# Nanobody variants against hydroxymethylglutaryl-CoA reductase

The target is hydroxymethylglutaryl-CoA reductase from Desulfurococcaceae.

Target sequence: MSVPAIILRRLYVKKSLKNNETGFQFSLKNVLADASLSKPLEITIDDKPVPLDKITLESDSKTILNKDISDTNPVDFALNTLVTIRIEGIRLEPGEHKIVISAVSKEYGPIKFDIKDVVS

Starting nanobody, numbered sequentially along its chain: QVQLVESGGGLVQPGGSLRLSCAASGFNIRNYAMTWVRQAPGKGPEWIAVIFPREPDQRTDSTKGRFTISRDNAKNTLYLQMTSLKPEDTALYYCAKFGRNGEPTLYRGPGTQVTVSS

Nothing here is measured: all structures and effects on binding are a model's predictions.

## The hydrophobic contacts of CDR3 and CDR2

What does F98L do in the binder's CDR3, where the phenylalanine rests against target L32, A33 and Y108? Predicted binding is reduced, so the starting nanobody remains the working design. The variant cannot be placed reliably on the target. Leucine is also hydrophobic, but probably lacks the reach and flat face of the ring.

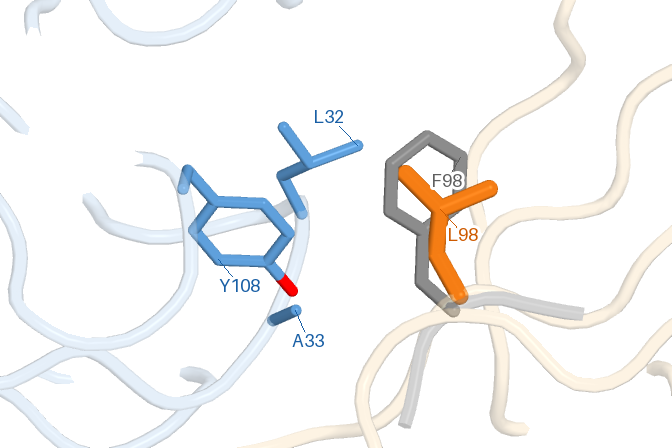
F98L, overlaid on the earlier pose, with the old side chain in gray, the new one in orange and target L32, A33 and Y108 in blue. Here and below, any dashes link polar atoms that lie close in one sampled model; a bond that most other predictions lack is treated as absent in the text.

How does F52I+T105F fare, when binder F52 lies against target I7, R10, V31 and L32, and binder T105 against target E107 and Y108? Predicted binding is essentially unchanged, and neither replacement is kept. I52 retains only target V31, while F105 meets target V3 and Y108. Binder V50 gains a backbone hydrogen bond to target R10, and binder F98 loses target Y108. Gains and losses may cancel, though the round cannot separate the replacements.

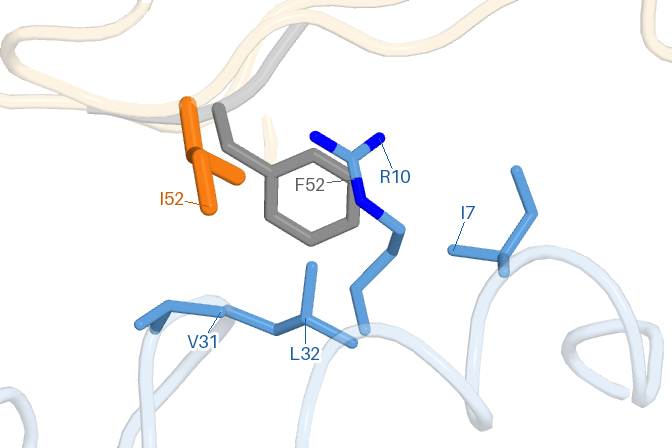
F52I beside target I7, R10, V31 and L32.

What follows from F98I+G102S, which changes the ring lying on target L32, A33 and Y108 along with a glycine that grazes target E107? The pair reduces predicted binding and is set aside. No dependable complex emerges, and either the missing ring or the loss of glycine's flexibility could be responsible.

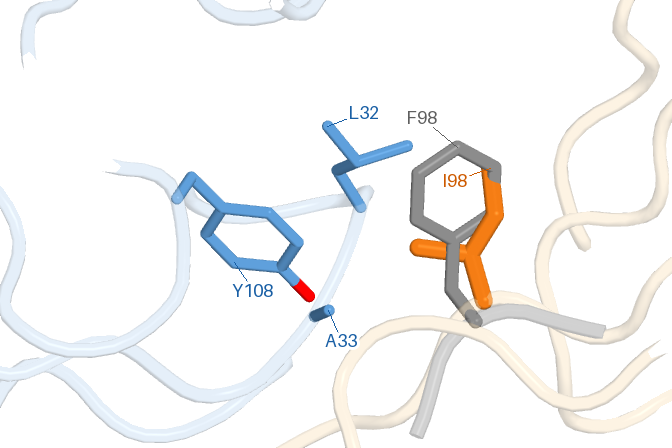
F98I, superposed on the earlier pose, with target L32, A33 and Y108.

## The glycines of CDR3

Binder G99 only brushes target A33, D34 and Y108, so what happens with G99I? Predicted binding is reduced, and the glycine stays. The variant's position on the target is uncertain. A branched side chain may crowd the loop or forbid a backbone shape that glycine allows.

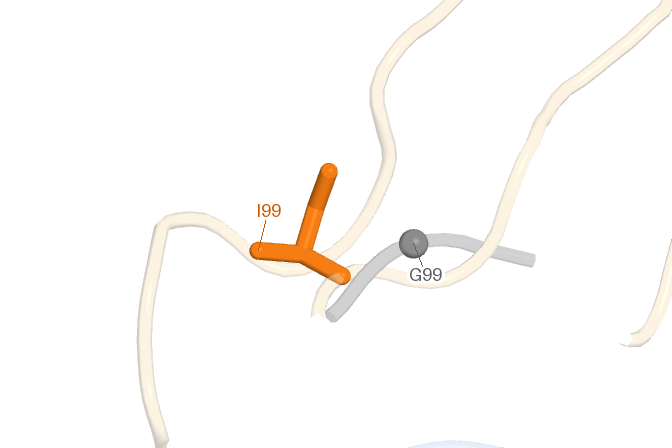
G99I, with no target residue near enough to draw.

And what of G102L, at the binder glycine that just reaches target E107? This replacement reduces predicted binding and is dropped. There is no trustworthy pose from which to read new contacts. Since the glycine hardly meets the target, its value may lie in letting CDR3 turn.

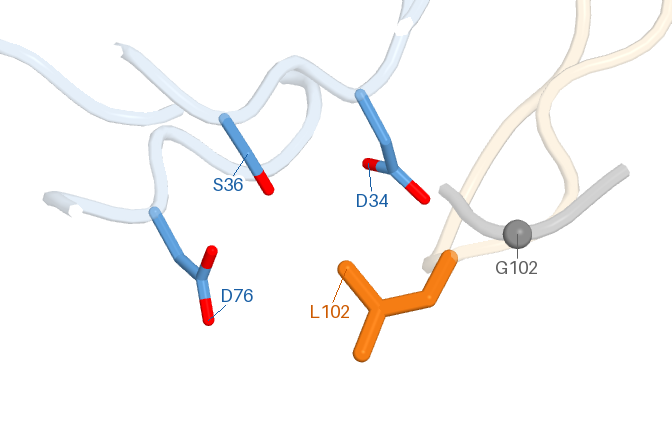
G102L, overlaid on the earlier pose, with target D34, S36 and D76.

## CDR2 beside the target helix

What comes of Q58L in the binder's CDR2, where the glutamine has no lasting contact with the target? Predicted binding is improved, and Q58L enters the working design. The leucine settles against target R10, and binder V37 in the framework gains contact with target M1. Arginine has a hydrocarbon stalk beneath its charged tip, which plausibly suits leucine better than polar glutamine.

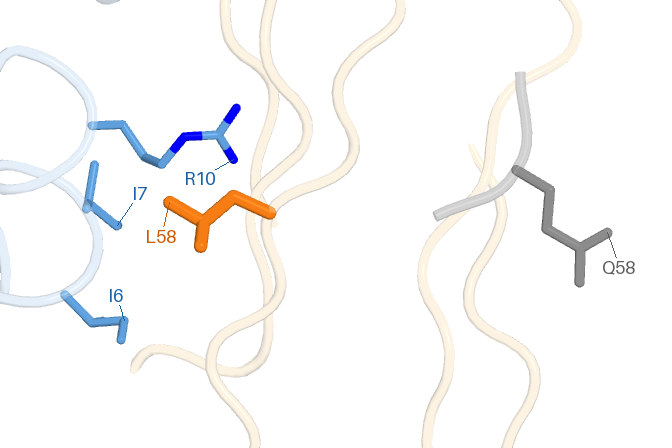
Q58L with target I6, I7 and R10, the old binder overlaid on the new pose.

## The loops facing target V31 to D34

How does the working design respond to F98V+G99I, given that F98 sits on target L32, A33 and Y108 and the G99 backbone now hydrogen-bonds to target Y108? Predicted binding is greatly reduced, and both replacements are discarded. The model finds no convincing arrangement. Taking bulk from one position and adding it next door may distort the loop, although their separate shares are unknown here.

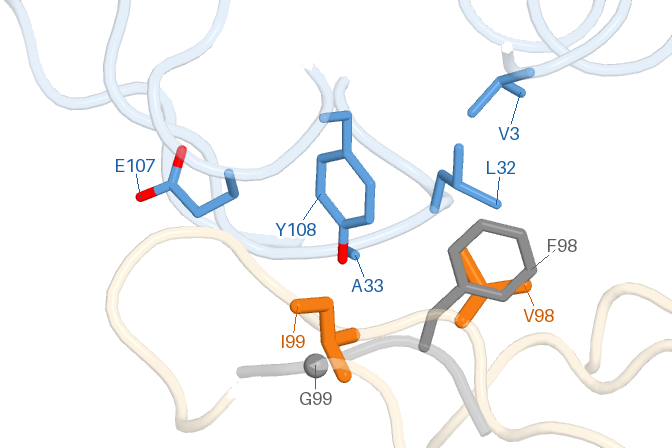
F98V+G99I, set on the earlier pose, with target V3, L32, A33, E107 and Y108.

What is the effect of A33W+P53V, where binder A33 in CDR1 touches target L32 and binder P53 in CDR2 skims target V31? The result is sharply reduced predicted binding, so the working design stands. The variant has no reliable placement. Tryptophan may be too large for a space that alanine fits, but the loss of the proline could also matter.

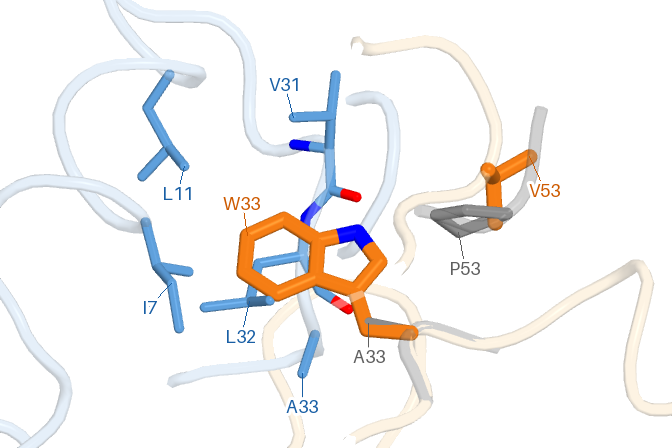
A33W+P53V, overlaid on the earlier pose, with target I7, L11, V31, L32 and A33.

What does G99W do at the glycine whose backbone bonds to target Y108? It strongly reduces predicted binding and is not carried forward. The modelled complex is too uncertain to interpret. Together with G99I, the result suggests that this position has little room for bulk, or needs backbone angles that favor glycine.

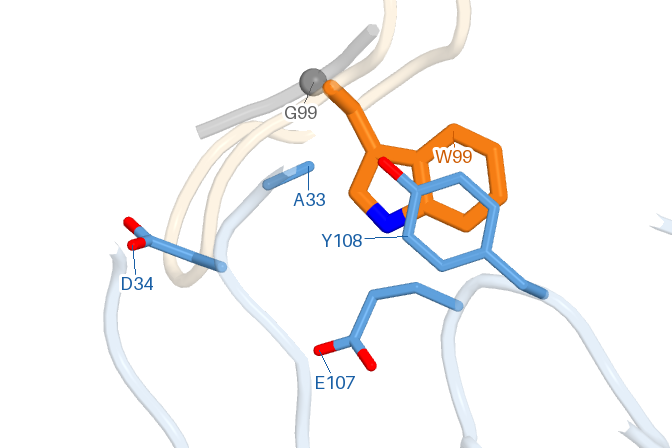
G99W, superposed on the earlier pose, with target A33, D34, E107 and Y108.

How does F98M+R100K compare, when binder F98 contacts target L32, A33 and Y108 and binder R100 lies along target D34 and L79? Predicted binding is much reduced, and neither replacement is retained. No pose can be trusted. Methionine stays hydrophobic and lysine stays positive, so shape seems to matter at one or both positions.

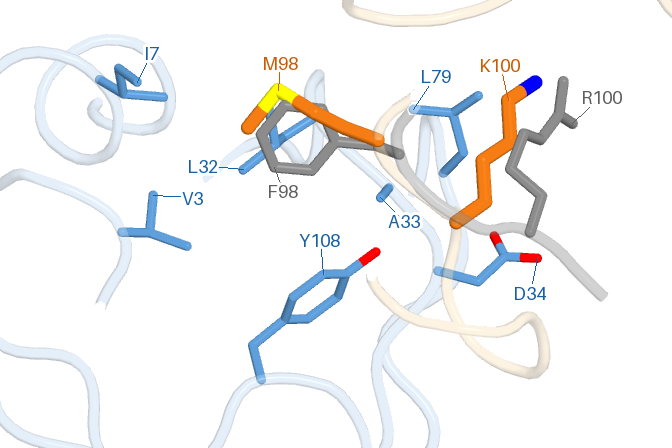
F98M+R100K, set on the earlier pose, with target V3, I7, L32, A33, D34, L79 and Y108.

What happens with F98V alone, at the ring that meets target L32, A33 and Y108? A large reduction in predicted binding follows, and F98 stays. The variant cannot be positioned with confidence, but this round isolates the replacement. Valine is probably too short to span the target loops, and like leucine, isoleucine and methionine it offers no aromatic face.

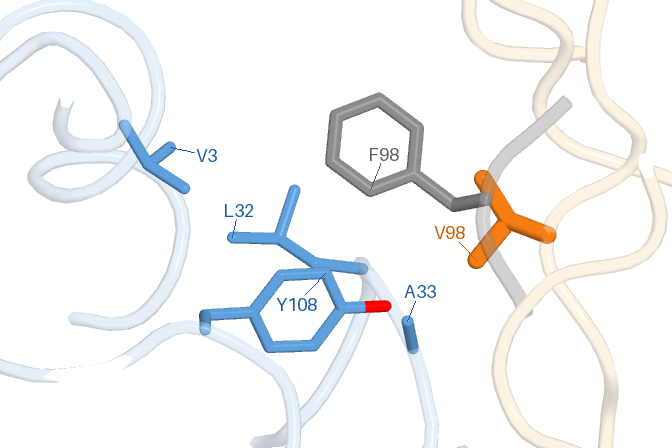
F98V with target V3, L32, A33 and Y108.

## The backbone of CDR2

Binder D57 makes no consistent contact with the target, so what does D57P change? Predicted binding is greatly improved, and the working design now carries D57P+Q58L. The backbones of binder P56 and P57 both gain hydrogen bonds to target R10. Proline restricts the chain and may hold these carbonyl groups toward the arginine. A replacement can thus matter through the backbone, even when it removes a negative charge near a positive partner.

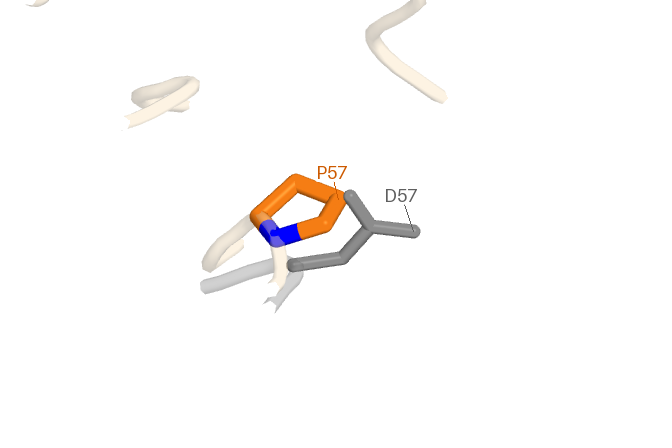
D57P, with no target residue within drawing distance.

## CDR3 beside target D34 and L79

What results from R100Y, which puts an aromatic ring where the binder's arginine leans on target D34 and L79? Predicted binding is heavily reduced, so R100 is retained. The tyrosine only grazes target E107 and Y108. Binder F98 gains target V3 but loses target A33, binder R54 leaves target N80, and binder P57 loses its hydrogen bond to target R10. The ring seems unable to stand in for the long, charged side chain, and the disturbance appears to spread to CDR2.

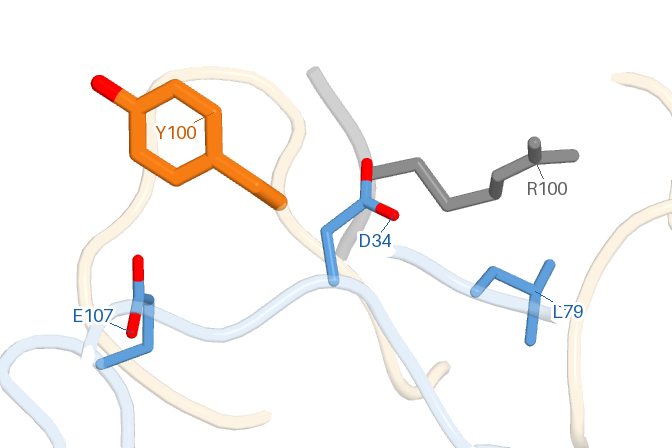
R100Y with target D34, L79 and E107.

What about R100N, a small polar residue in place of the same arginine against target D34 and L79? Here too predicted binding is greatly reduced, and the working design is left as it is. The asparagine scarcely reaches target D34. Binder N101 loses its backbone hydrogen bond to that aspartate, and binder R54 parts from target N80. Arginine's length, and perhaps its positive charge near an acidic residue, probably help seat the loop.

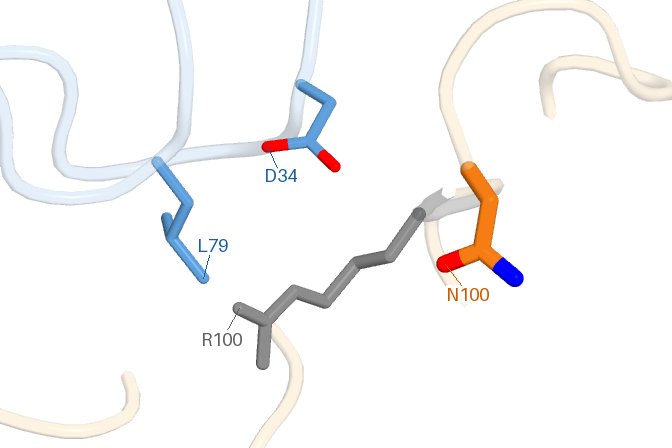
R100N with target D34 and L79.

## CDR2 at target I6, I7 and R10

Binder L58 now nestles against target I6, I7 and R10, so how does L58D fare? It reduces predicted binding by a wide margin, and the leucine stays. The aspartate forms a salt bridge with target R10 but gives up the isoleucines. Binder P56 loses its hydrogen bond to target R10, while binder R54 and E55 lose target N80 and V31, respectively. The charge pair apparently cannot repay the lost hydrophobic packing.

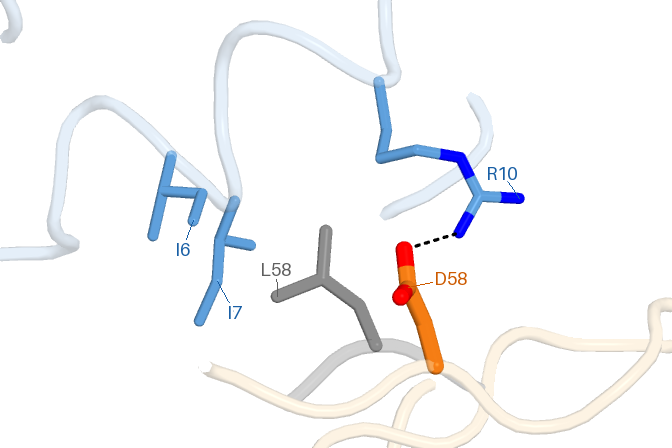
L58D with target I6, I7 and R10.

What does the longer acid of L58E do in place of the leucine on target I6, I7 and R10? Predicted binding is again much reduced, and the replacement is dropped. The glutamate finds no stable partner. Binder T60 loses target I6, binder R100 loses target L79, and binder R54 loses target N80. With glutamine, aspartate and glutamate all behind leucine, this position appears to need a nonpolar side chain despite the nearby arginine.

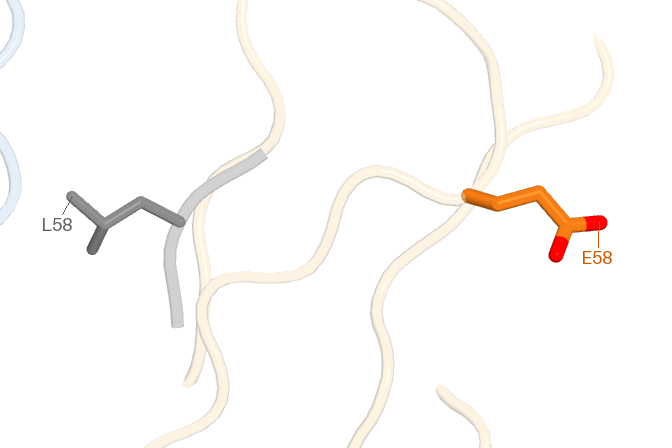
L58E, with the old binder overlaid on the new pose and no target residue close enough to draw.

## The contacts at target L79, E107 and Y108

What does P53R+T105P do, when binder P53 lightly touches target V31 and L79, and binder T105 both lies against and hydrogen-bonds to target E107 and Y108? The pair improves predicted binding, and both replacements join the working design. R53 rests against target L79. P105 keeps the packing and the backbone hydrogen bond to target Y108, but gives up the bond to the backbone of target E107. Binder G99 gains a hydrogen bond between its backbone and that of target D34, while binder R54 loses target N80. Longer reach at 53 or a stiffer CDR3 could explain the gain, but neither replacement is tested alone.

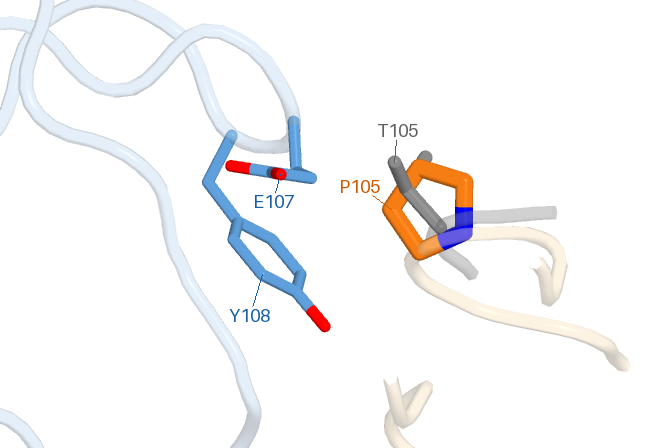
T105P with target E107 and Y108.

## What this target wants from a binder

The best design overall carries P53R+D57P+Q58L+T105P. Its predicted binding is greatly improved over the start, and its interface is modelled with confidence.

Final sequence: QVQLVESGGGLVQPGGSLRLSCAASGFNIRNYAMTWVRQAPGKGPEWIAVIFRREPPLRTDSTKGRFTISRDNAKNTLYLQMTSLKPEDTALYYCAKFGRNGEPPLYRGPGTQVTVSS

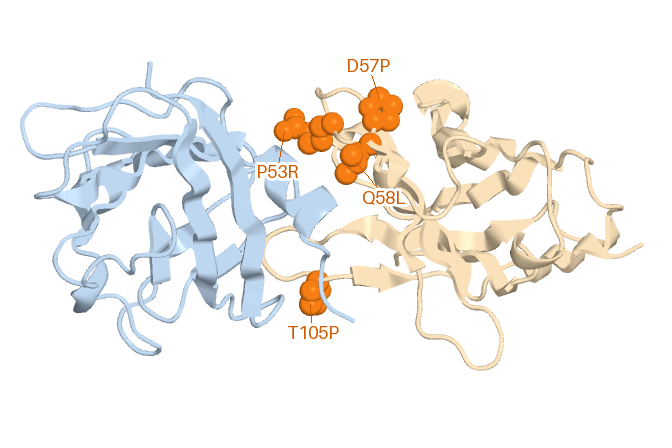
The whole final complex, with the target in pale blue, the binder in pale orange and the side chains that differ from the start as orange spheres.

At the target helix, the predictions favor a nonpolar side chain beside a restrained backbone. Binder L58 covers target I6, I7 and R10, while the backbones of binder P56 and P57 hydrogen-bond to that arginine. Binder F52 extends the patch to target V31 and L32. The binder's framework residues V37, P45 and W47 meet the target's N-terminus, though no round tests them.

In CDR3, the predictions favor phenylalanine at 98 against target L32, A33 and Y108, glycines at 99 and 102, and arginine at 100 reaching target L79. Binder R53 and P105 are favored as a pair.

The predictions argue against aliphatic replacements at binder position 98, bulk at 99 or 102, tyrosine or asparagine at 100, and the combination A33W+P53V. They also disfavor acids at 58, even one that forms a salt bridge.